Designing a nanobody against a CopG domain protein from Metallosphaera

How can one binder satisfy a surface that mixes strand backbone, hydrophobic side chains, positively charged arginines and a loop running into a helix? Polar groups that give up water need new partners, and nonpolar groups need a close fit. That is the problem posed by this site on a CopG domain DNA-binding protein from Metallosphaera. All structures and outcomes here are model predictions, not experimental results.

Target: MEIKEFIEGNKKTIILDEDLHRIITFRIDRETNKRLEELSAKLNVTKTKLILNMIMKFLAEDEQRRILILQYPVTINSNSIIGVRVTESLLSMFIEKVPTEYPYTVALRKIVTFYTNDIRENIL

Starting nanobody: QVQLVESGGGLVQAGGSLRLSCAASGLTFSTYNMGWFRQAPGKEREFVAAIDTGGSTTYADSVKGRFTISRDNSKNTQYLQMNSLKPEDTAVYYCAAAPPRRRGDAGIWDYWGQGTQVTVSS

Predicted structure:
């Protein structure tokens, strides 16, 4: 809840003020996007909320687990574009946890692809 | 100080066309990825189109084939040509700019215009 408290700690501006948020866009493959849409419909939440939860879960992983996730294989021949709205606090923590050899959009693609497939494996 | 100023919004009938412009100042325009986003009432701001420094373009699935993004580096201006407009295209349209970050990552949109209203009537 540290991110939520930071936003709430600046409540008059952060939650309701667009200047305190950033939008990140990244590519994901068509199959992963289809599964996100299926999960979104099944859980009755937006794809953006699912992705934010995946980012927060990644930030809560230990370093070895984060490295494993960032090595997850992804395909590059899909052209779905997703944007996610993040607070300055969440973005700062994300930037800190991504090793310098990874572009942030590549890291996001790997994170979302991993947790989408991991969530699928844990269903049933 | 970076400023992005949108223009060209307005009211148009379904099936019509509209051209948005975004004039940029306070940045080295040719080194920025430029983009358009939109936000309809009660919805999240969504990606519409982007054009990178080399002129390569990317579009949301919902606008492919109808919208064309372009840029003119000599005028520090990007454009969005919107054709075959539908009522669901009604939104505030935002110009955005993304600098290349370390390692060439341009997926984080730092600068925003105030937005211009596009209303498509049936």
């Amino acid at each position: 809840m540290e991110i939520k408290e930071f936003i709430e700690g600046n409540k008059k501006t952060i939650i309701l003020d667009e200047d305190l948020h950033r939008i990140i866009t990244f590519r994901i493959d068509r199959e992963t996007n289809k599964r996100l849409e299926e999960l979104s419909a099944k859980l009755n939440v937006t794809k953006t909320k699912l992705i934010l939860n995946m980012i927060m879960k990644f930030l809560a992983e230990d370093e070895q687990r984060r490295i494993l996730i960032l090595q997850y294989p992804v395909t590059i021949n899909s052209n779905s574009i997703i944007g996610v709205r993040v607070t300055e606090s969440l973005l700062s923590m994300f930037i800190e946890k991504v090793p310098t050899e990874y572009p942030y959009t590549v890291a996001l693609r790997k994170i979302v692809t991993f947790y989408t497939n991991d969530i699928r494996e844990n269903i049933l | 100080q970076v400023q992005l100023v949108e223009s060209g919004g307005g009211l148009v009938q379904a099936g019509g066309s509209l051209r948005l412009s975004c004039a940029a100042s306070g940045l080295t325009f040719s080194t920025y990825n430029m983009g358009w986003f939109r936000q309809a009432p009660g919805k999240e701001r969504e990606f519409v189109a982007a054009i990178d420094t080399g002129g390569s373009t990317t579009y949301a699935d919902s606008v492919k084939g109808r919208f064309t993004i372009s840029r003119d580096n000599s005028k520090n201006t990007q454009y969005l040509q919107m054709n075959s407009l539908k009522p669901e295209d009604t939104a505030v349209y935002y110009c955005a700019a993304a600098p290349p970050r370390r390692r060439g990552d341009a997926g984080i949109w730092d600068y925003w215009g105030q937005g211009t209203q596009v209303t498509v009537s049936s």

Numbering is sequential along each chain, with no antibody scheme. Every substitution is in the binder, and each mutant is made from, and compared with, the best design so far.

1. Binder D105, in CDR3, packs against target P103, Y104 and T105 and hydrogen-bonds to the backbone of the last two. How does D105→P affect the predicted favourability of binding? It goes down, and D105 stays. The mutant has no reliable placement on the target. Proline cannot replace the carboxylate's hydrogen bonds, and it may also bend the loop unfavourably.

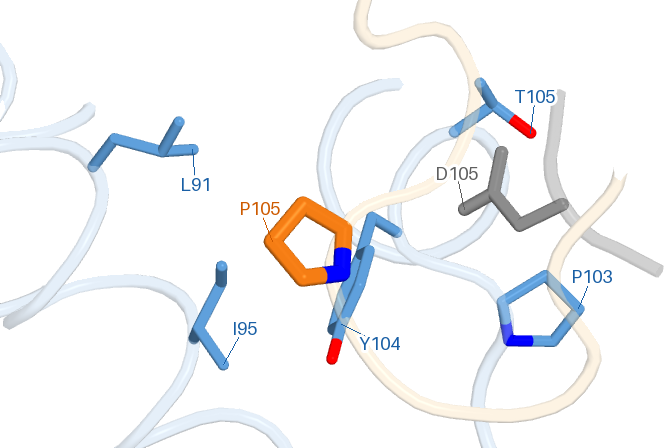
D105→P laid onto the earlier pose near target P103, Y104 and T105, with the old side chain gray, the new one orange and target residues blue. In every panel, a dashed line is a polar contact in that particular model; the text goes by what most predictions agree on, which may be fewer bonds.

2. Binder R103, in CDR3, hydrogen-bonds to the backbone of target P99 and Y102 and rests against target T100. Does R103→V make a better or a worse predicted binder? A better one, and it is carried forward. Valine only grazes target P103, but binder R102 now bonds to the backbone of target V98, P99 and Y102. The gain may come from this neighbour taking over the target loop.

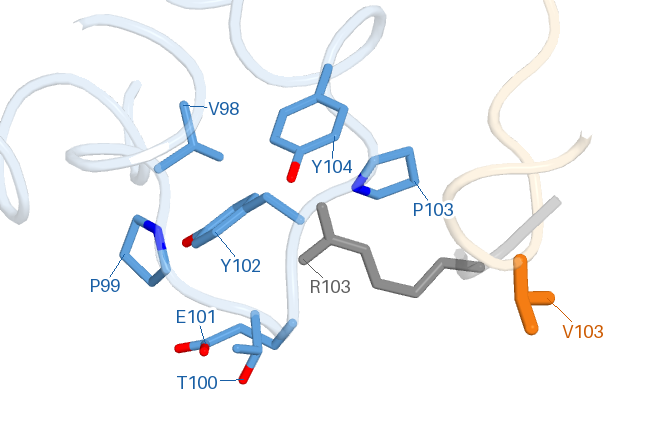
R103→V beside the target stretch from V98 to Y104.

3. Binder T58, in CDR2, hydrogen-bonds to target R27 and packs against target I81. In CDR3, R101 leans on target Y104, while R102 bonds to that tyrosine and the loop backbone. Is T58→I + R101→L + R102→L predicted to bind worse than the best design so far? Yes, far worse, with no dependable pose. These hydrocarbon side chains cannot hydrogen-bond, a likely cause, though no single substitution can be blamed.

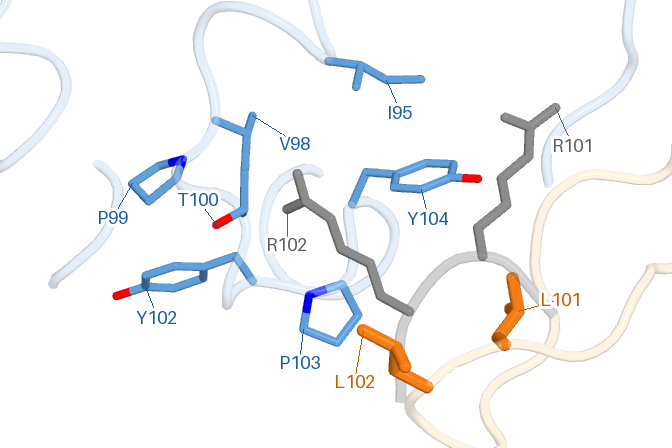
R101→L and R102→L near target V98, P99, Y102 and Y104.

4. Binder G107 and W109, in CDR3, pair backbone to backbone with target T25 and I23. The tryptophan also packs against target I23 and bonds to target T25, and binder T58 meets target R27. Does T58→Q + G107→Y + W109→I hurt or help predicted binding? It hurts greatly, leaving the pose uncertain. Adding bulk at 107 while removing the indole may upset the strand pairing, but the effects are not separated.

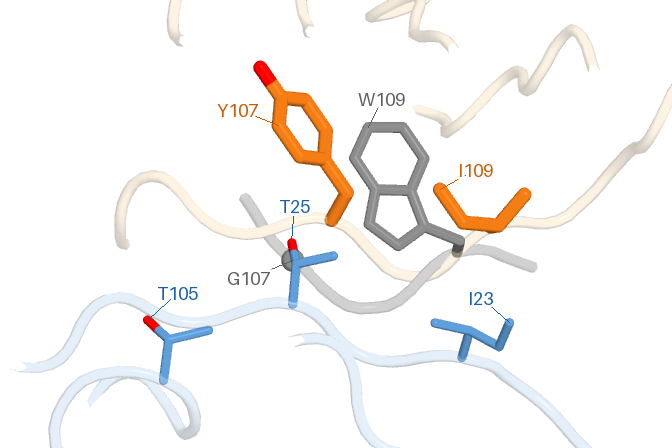
G107→Y and W109→I near target I23, T25 and T105.

5. Binder A106, in CDR3, just brushes target T105. What does A106→M do to the computed favourability of binding? It is essentially unaffected, so alanine stays. Methionine reaches target T25 and I81, but binder R101 and D105 each lose a contact with target Y104. The gains and losses may cancel.

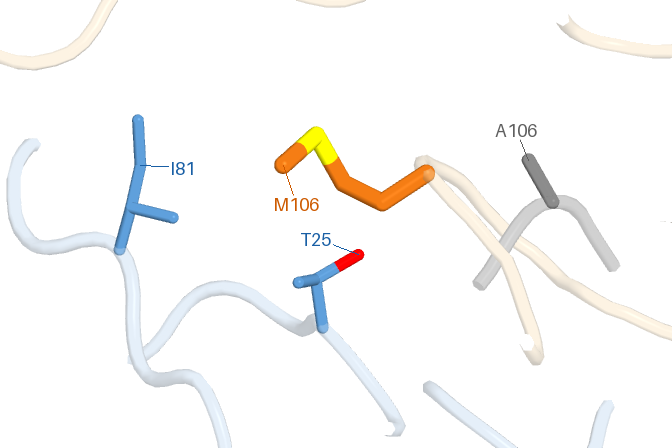
A106→M with target T25 and I81.

6. Binder G104, in CDR3, lightly touches target P103 and T105. Is the binder expected to be better or worse with G104→Y? Much worse, with no trustworthy pose. Although it contributes little contact, glycine may permit a backbone shape or a close approach that tyrosine prevents.

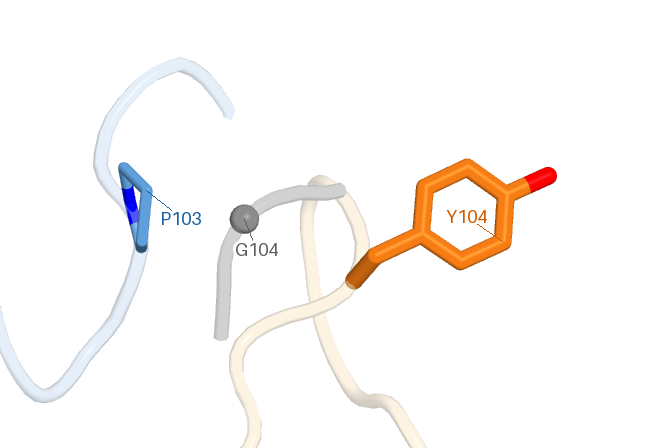
G104→Y laid onto the earlier pose beside target P103.

7. Binder T58 still hydrogen-bonds to target R27 and lies against target I81. Is the T58→D mutant worse in predicted binding? No, it is better, and becomes the best design so far. Aspartate forms a salt bridge with target R27 and keeps the packing. Adding a complementary charge at similar size probably explains the gain.

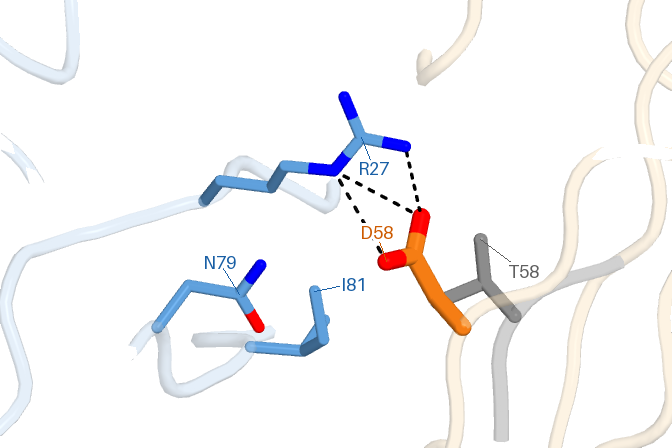
T58→D with target R27, N79 and I81.

8. Binder R102 holds the target loop's backbone, G104 grazes target P103 and T105, and G107 pairs with target T25. Does R102→Y + G104→R + G107→E help or hurt modelled binding? It hurts badly, and no convincing pose emerges. Losing the arginine's bonds or crowding either glycine position could each be responsible.

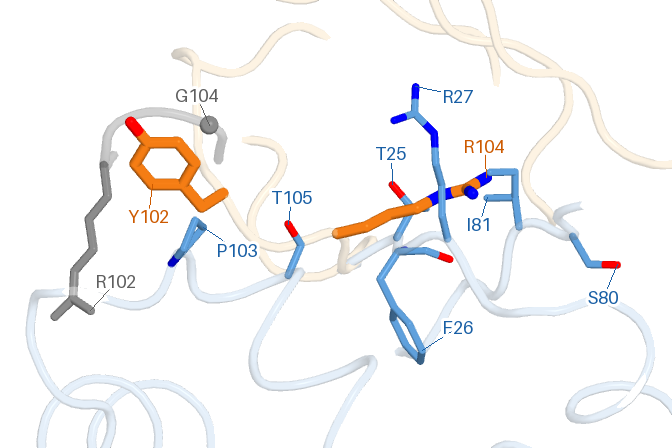
R102→Y and G104→R laid onto the earlier pose, with target T25, R27, I81, P103 and T105.

9. Binder I108, in CDR3, nestles against target I24, L91 and Y104. How does the predicted favourability of binding respond to I108→Y? It falls steeply, so isoleucine stays. Tyrosine gains hydrogen bonds to target R22 and E88 but no longer packs against target Y104, and binder R102 loses its bonds to target V98 and P99. The larger ring seems to fit this hydrophobic patch poorly, displacing CDR3.

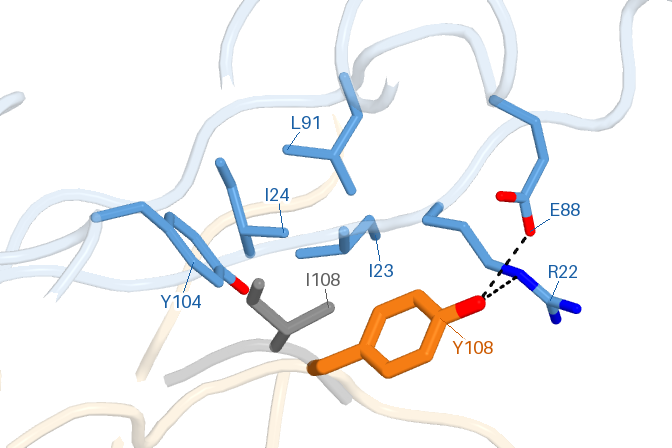
I108→Y among target R22, I24, E88, L91 and Y104.

10. With D58 now in place, binder A106 still only skims target T105. Does A106→M give a better or a worse predicted binder here? Neither; it stays comparable and is not kept. Methionine only grazes target T25 and R27. Binder V103 gains packing while R101 and R102 lose contacts with target Y104, which again suggests an even trade.

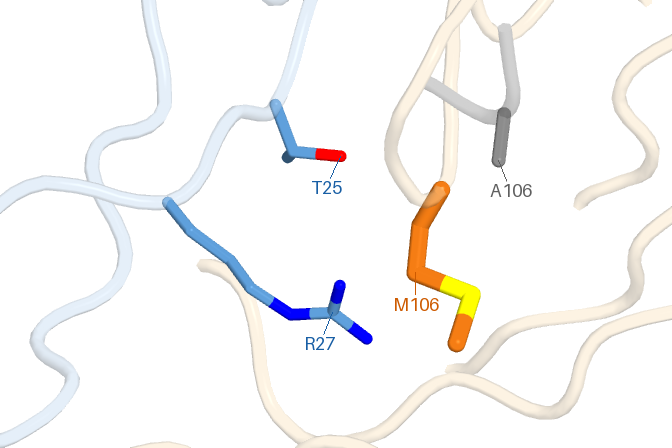
A106→M with target T25 and R27.

11. Binder T31, in CDR1, has no lasting target contact, while V103 and A106 brush target P103 and T105 respectively. Is T31→S + V103→R + A106→M expected to bind worse than the best design so far? No, better, and all three are carried forward. Methionine now packs against target T25, F26, R27 and I81, and its backbone bonds to target T105. Binder D61 gains a bond to target S80, S31 stays clear of the target, and the restored R103 only grazes target P103. The fuller packing may help, but A106→M alone makes no clear difference, so the credit belongs to the combination.

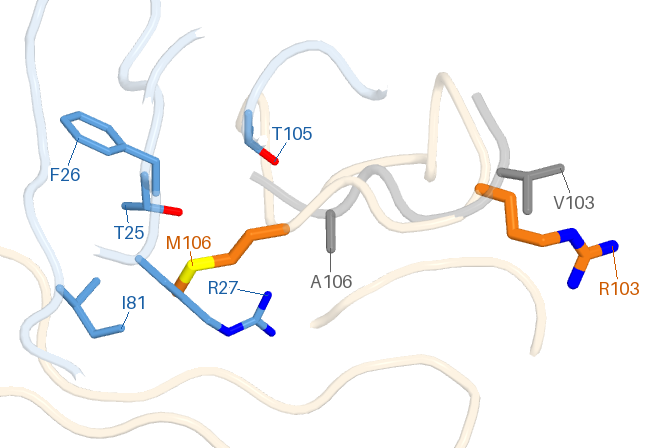
A106→M and V103→R, with target T25, F26, R27, I81 and T105.

12. Binder R102 hydrogen-bonds to the backbone of target V98, P99 and Y102, bonds to target Y104, and packs along that loop. Does R102→K hurt or help computed binding? It hurts greatly. Lysine keeps the charge but makes no steady contact, and binder F47 and M106 come away from target T25. Arginine's broad, flat guanidinium group can probably bridge backbone carbonyls in a way that lysine's amine cannot.

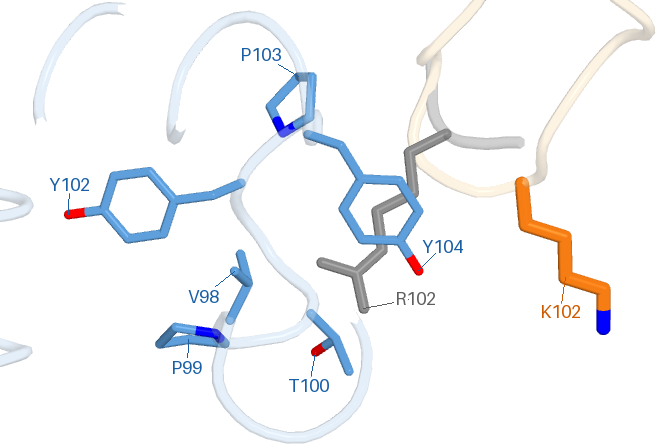
R102→K beside target V98, P99, Y102 and Y104.

13. Binder D58 forms a salt bridge with target R27, G104 skims the surface around target T105, and D105 hydrogen-bonds to target Y104 and T105. What happens to the predicted favourability of binding with D58→I + G104→D + D105→Y? It drops sharply. I58 retains only the packing against target I81, D104 leans on target Y104, and Y105 has no stable contact. Binder R102 also loses backbone bonds. The missing carboxylates at 58 and 105 are plausible causes, as is the loss of glycine.

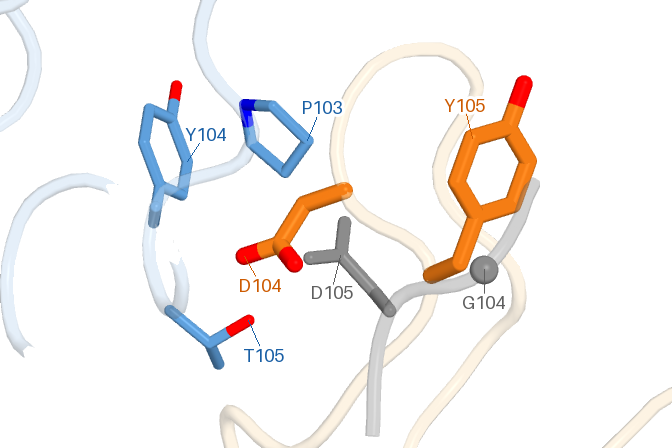
G104→D and D105→Y near target P103, Y104 and T105, with the old binder laid onto the new pose.

14. Binder R103 makes only glancing contact with target P103. Is the predicted binder better or worse after R103→K? Neither; it is comparable, and arginine stays. Lysine grazes the same proline. With binder R102 holding the loop, position 103 apparently has little need of a guanidinium group.

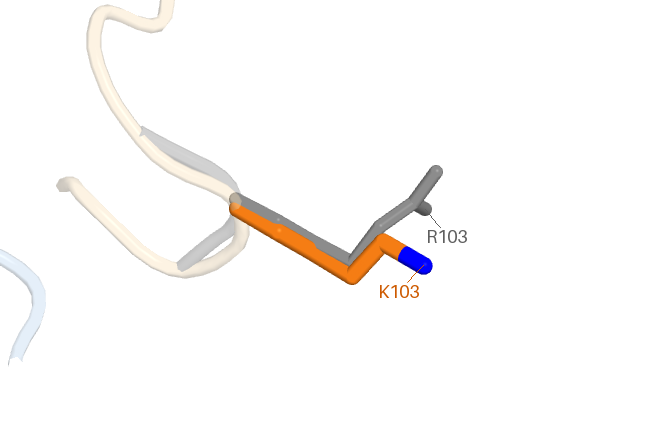
R103→K, with no target residue close enough to be drawn.

15. Binder G104 lightly touches the target, G107 pairs with target T25, and D110, in CDR3, forms a salt bridge with target R22. Is G104→S + G107→E + D110→S worse in modelled binding? Yes, far worse. E107 keeps the backbone bond, but S104 has no steady contact and S110 only brushes target R22. The lost salt bridge or a reshaped loop could account for the decline.

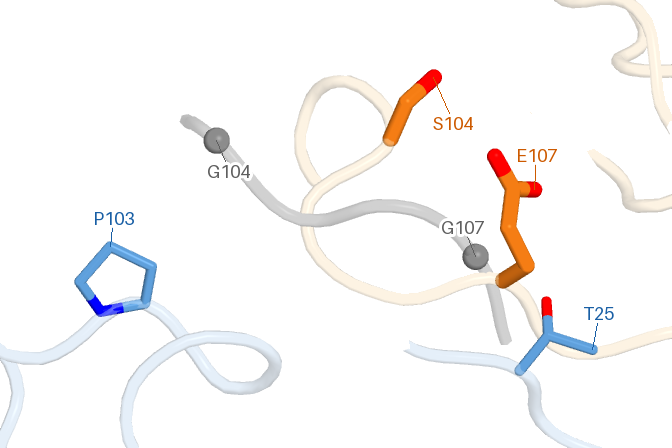
G107→E and G104→S near target T25 and P103.

16. Binder D110 pairs its charge with target R22. Does D110→A alone help or hurt predicted binding? It hurts greatly, so aspartate stays. Alanine packs against target R22 but cannot offset its charge, and binder M106 loses contact with target R27. The salt bridge probably matters, perhaps all the more because the positive binder R101 is nearby.

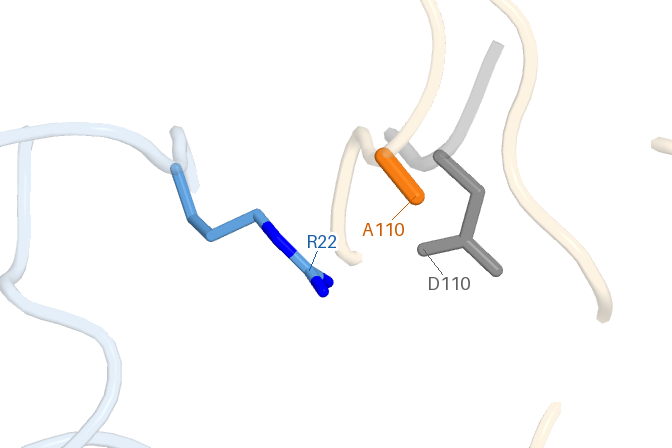
D110→A beside target R22.

The best design overall is mutant 11, which is predicted to bind far better than the start, with a confidently modelled interface. It carries T31→S + T58→D + A106→M, and position 103 has returned to arginine.

Final nanobody: QVQLVESGGGLVQAGGSLRLSCAASGLTFSSYNMGWFRQAPGKEREFVAAIDTGGSTDYADSVKGRFTISRDNSKNTQYLQMNSLKPEDTAVYYCAAAPPRRRGDMGIWDYWGQGTQVTVSS

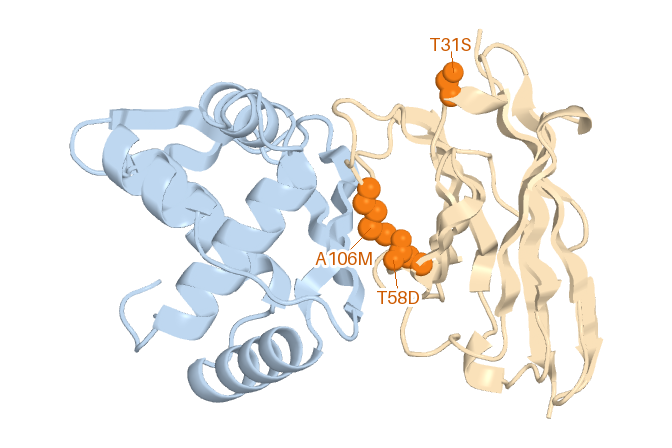
The final complex, with the target pale blue, the binder pale orange and side chains that differ from the start as orange spheres.

What does this target want from a binder? The predictions favour a CDR3 that pairs with the target strand at I23 and T25 through binder G107 and W109, although neither is tested alone. Framework residues F37, R45, F47 and W112 pack alongside. They also favour aspartates at binder 58 and 110, facing target R27 and R22, arginine at binder 102 for the target loop's backbone, and aspartate at binder 105 for target Y104 and T105. Isoleucine at binder 108 suits the patch formed by target I24, L91 and Y104. Methionine at binder 106 fits, though it accompanies a gain only in combination, and binder 103 tolerates some variety.

The predictions disfavour removing those carboxylates, replacing binder R102 even with lysine, and putting tyrosine at binder 104 or 108. Glycine is the safest choice at 104, since every mutant that replaces it fares far worse. New contacts are not expected to pay when they cost the existing hold on the target loop.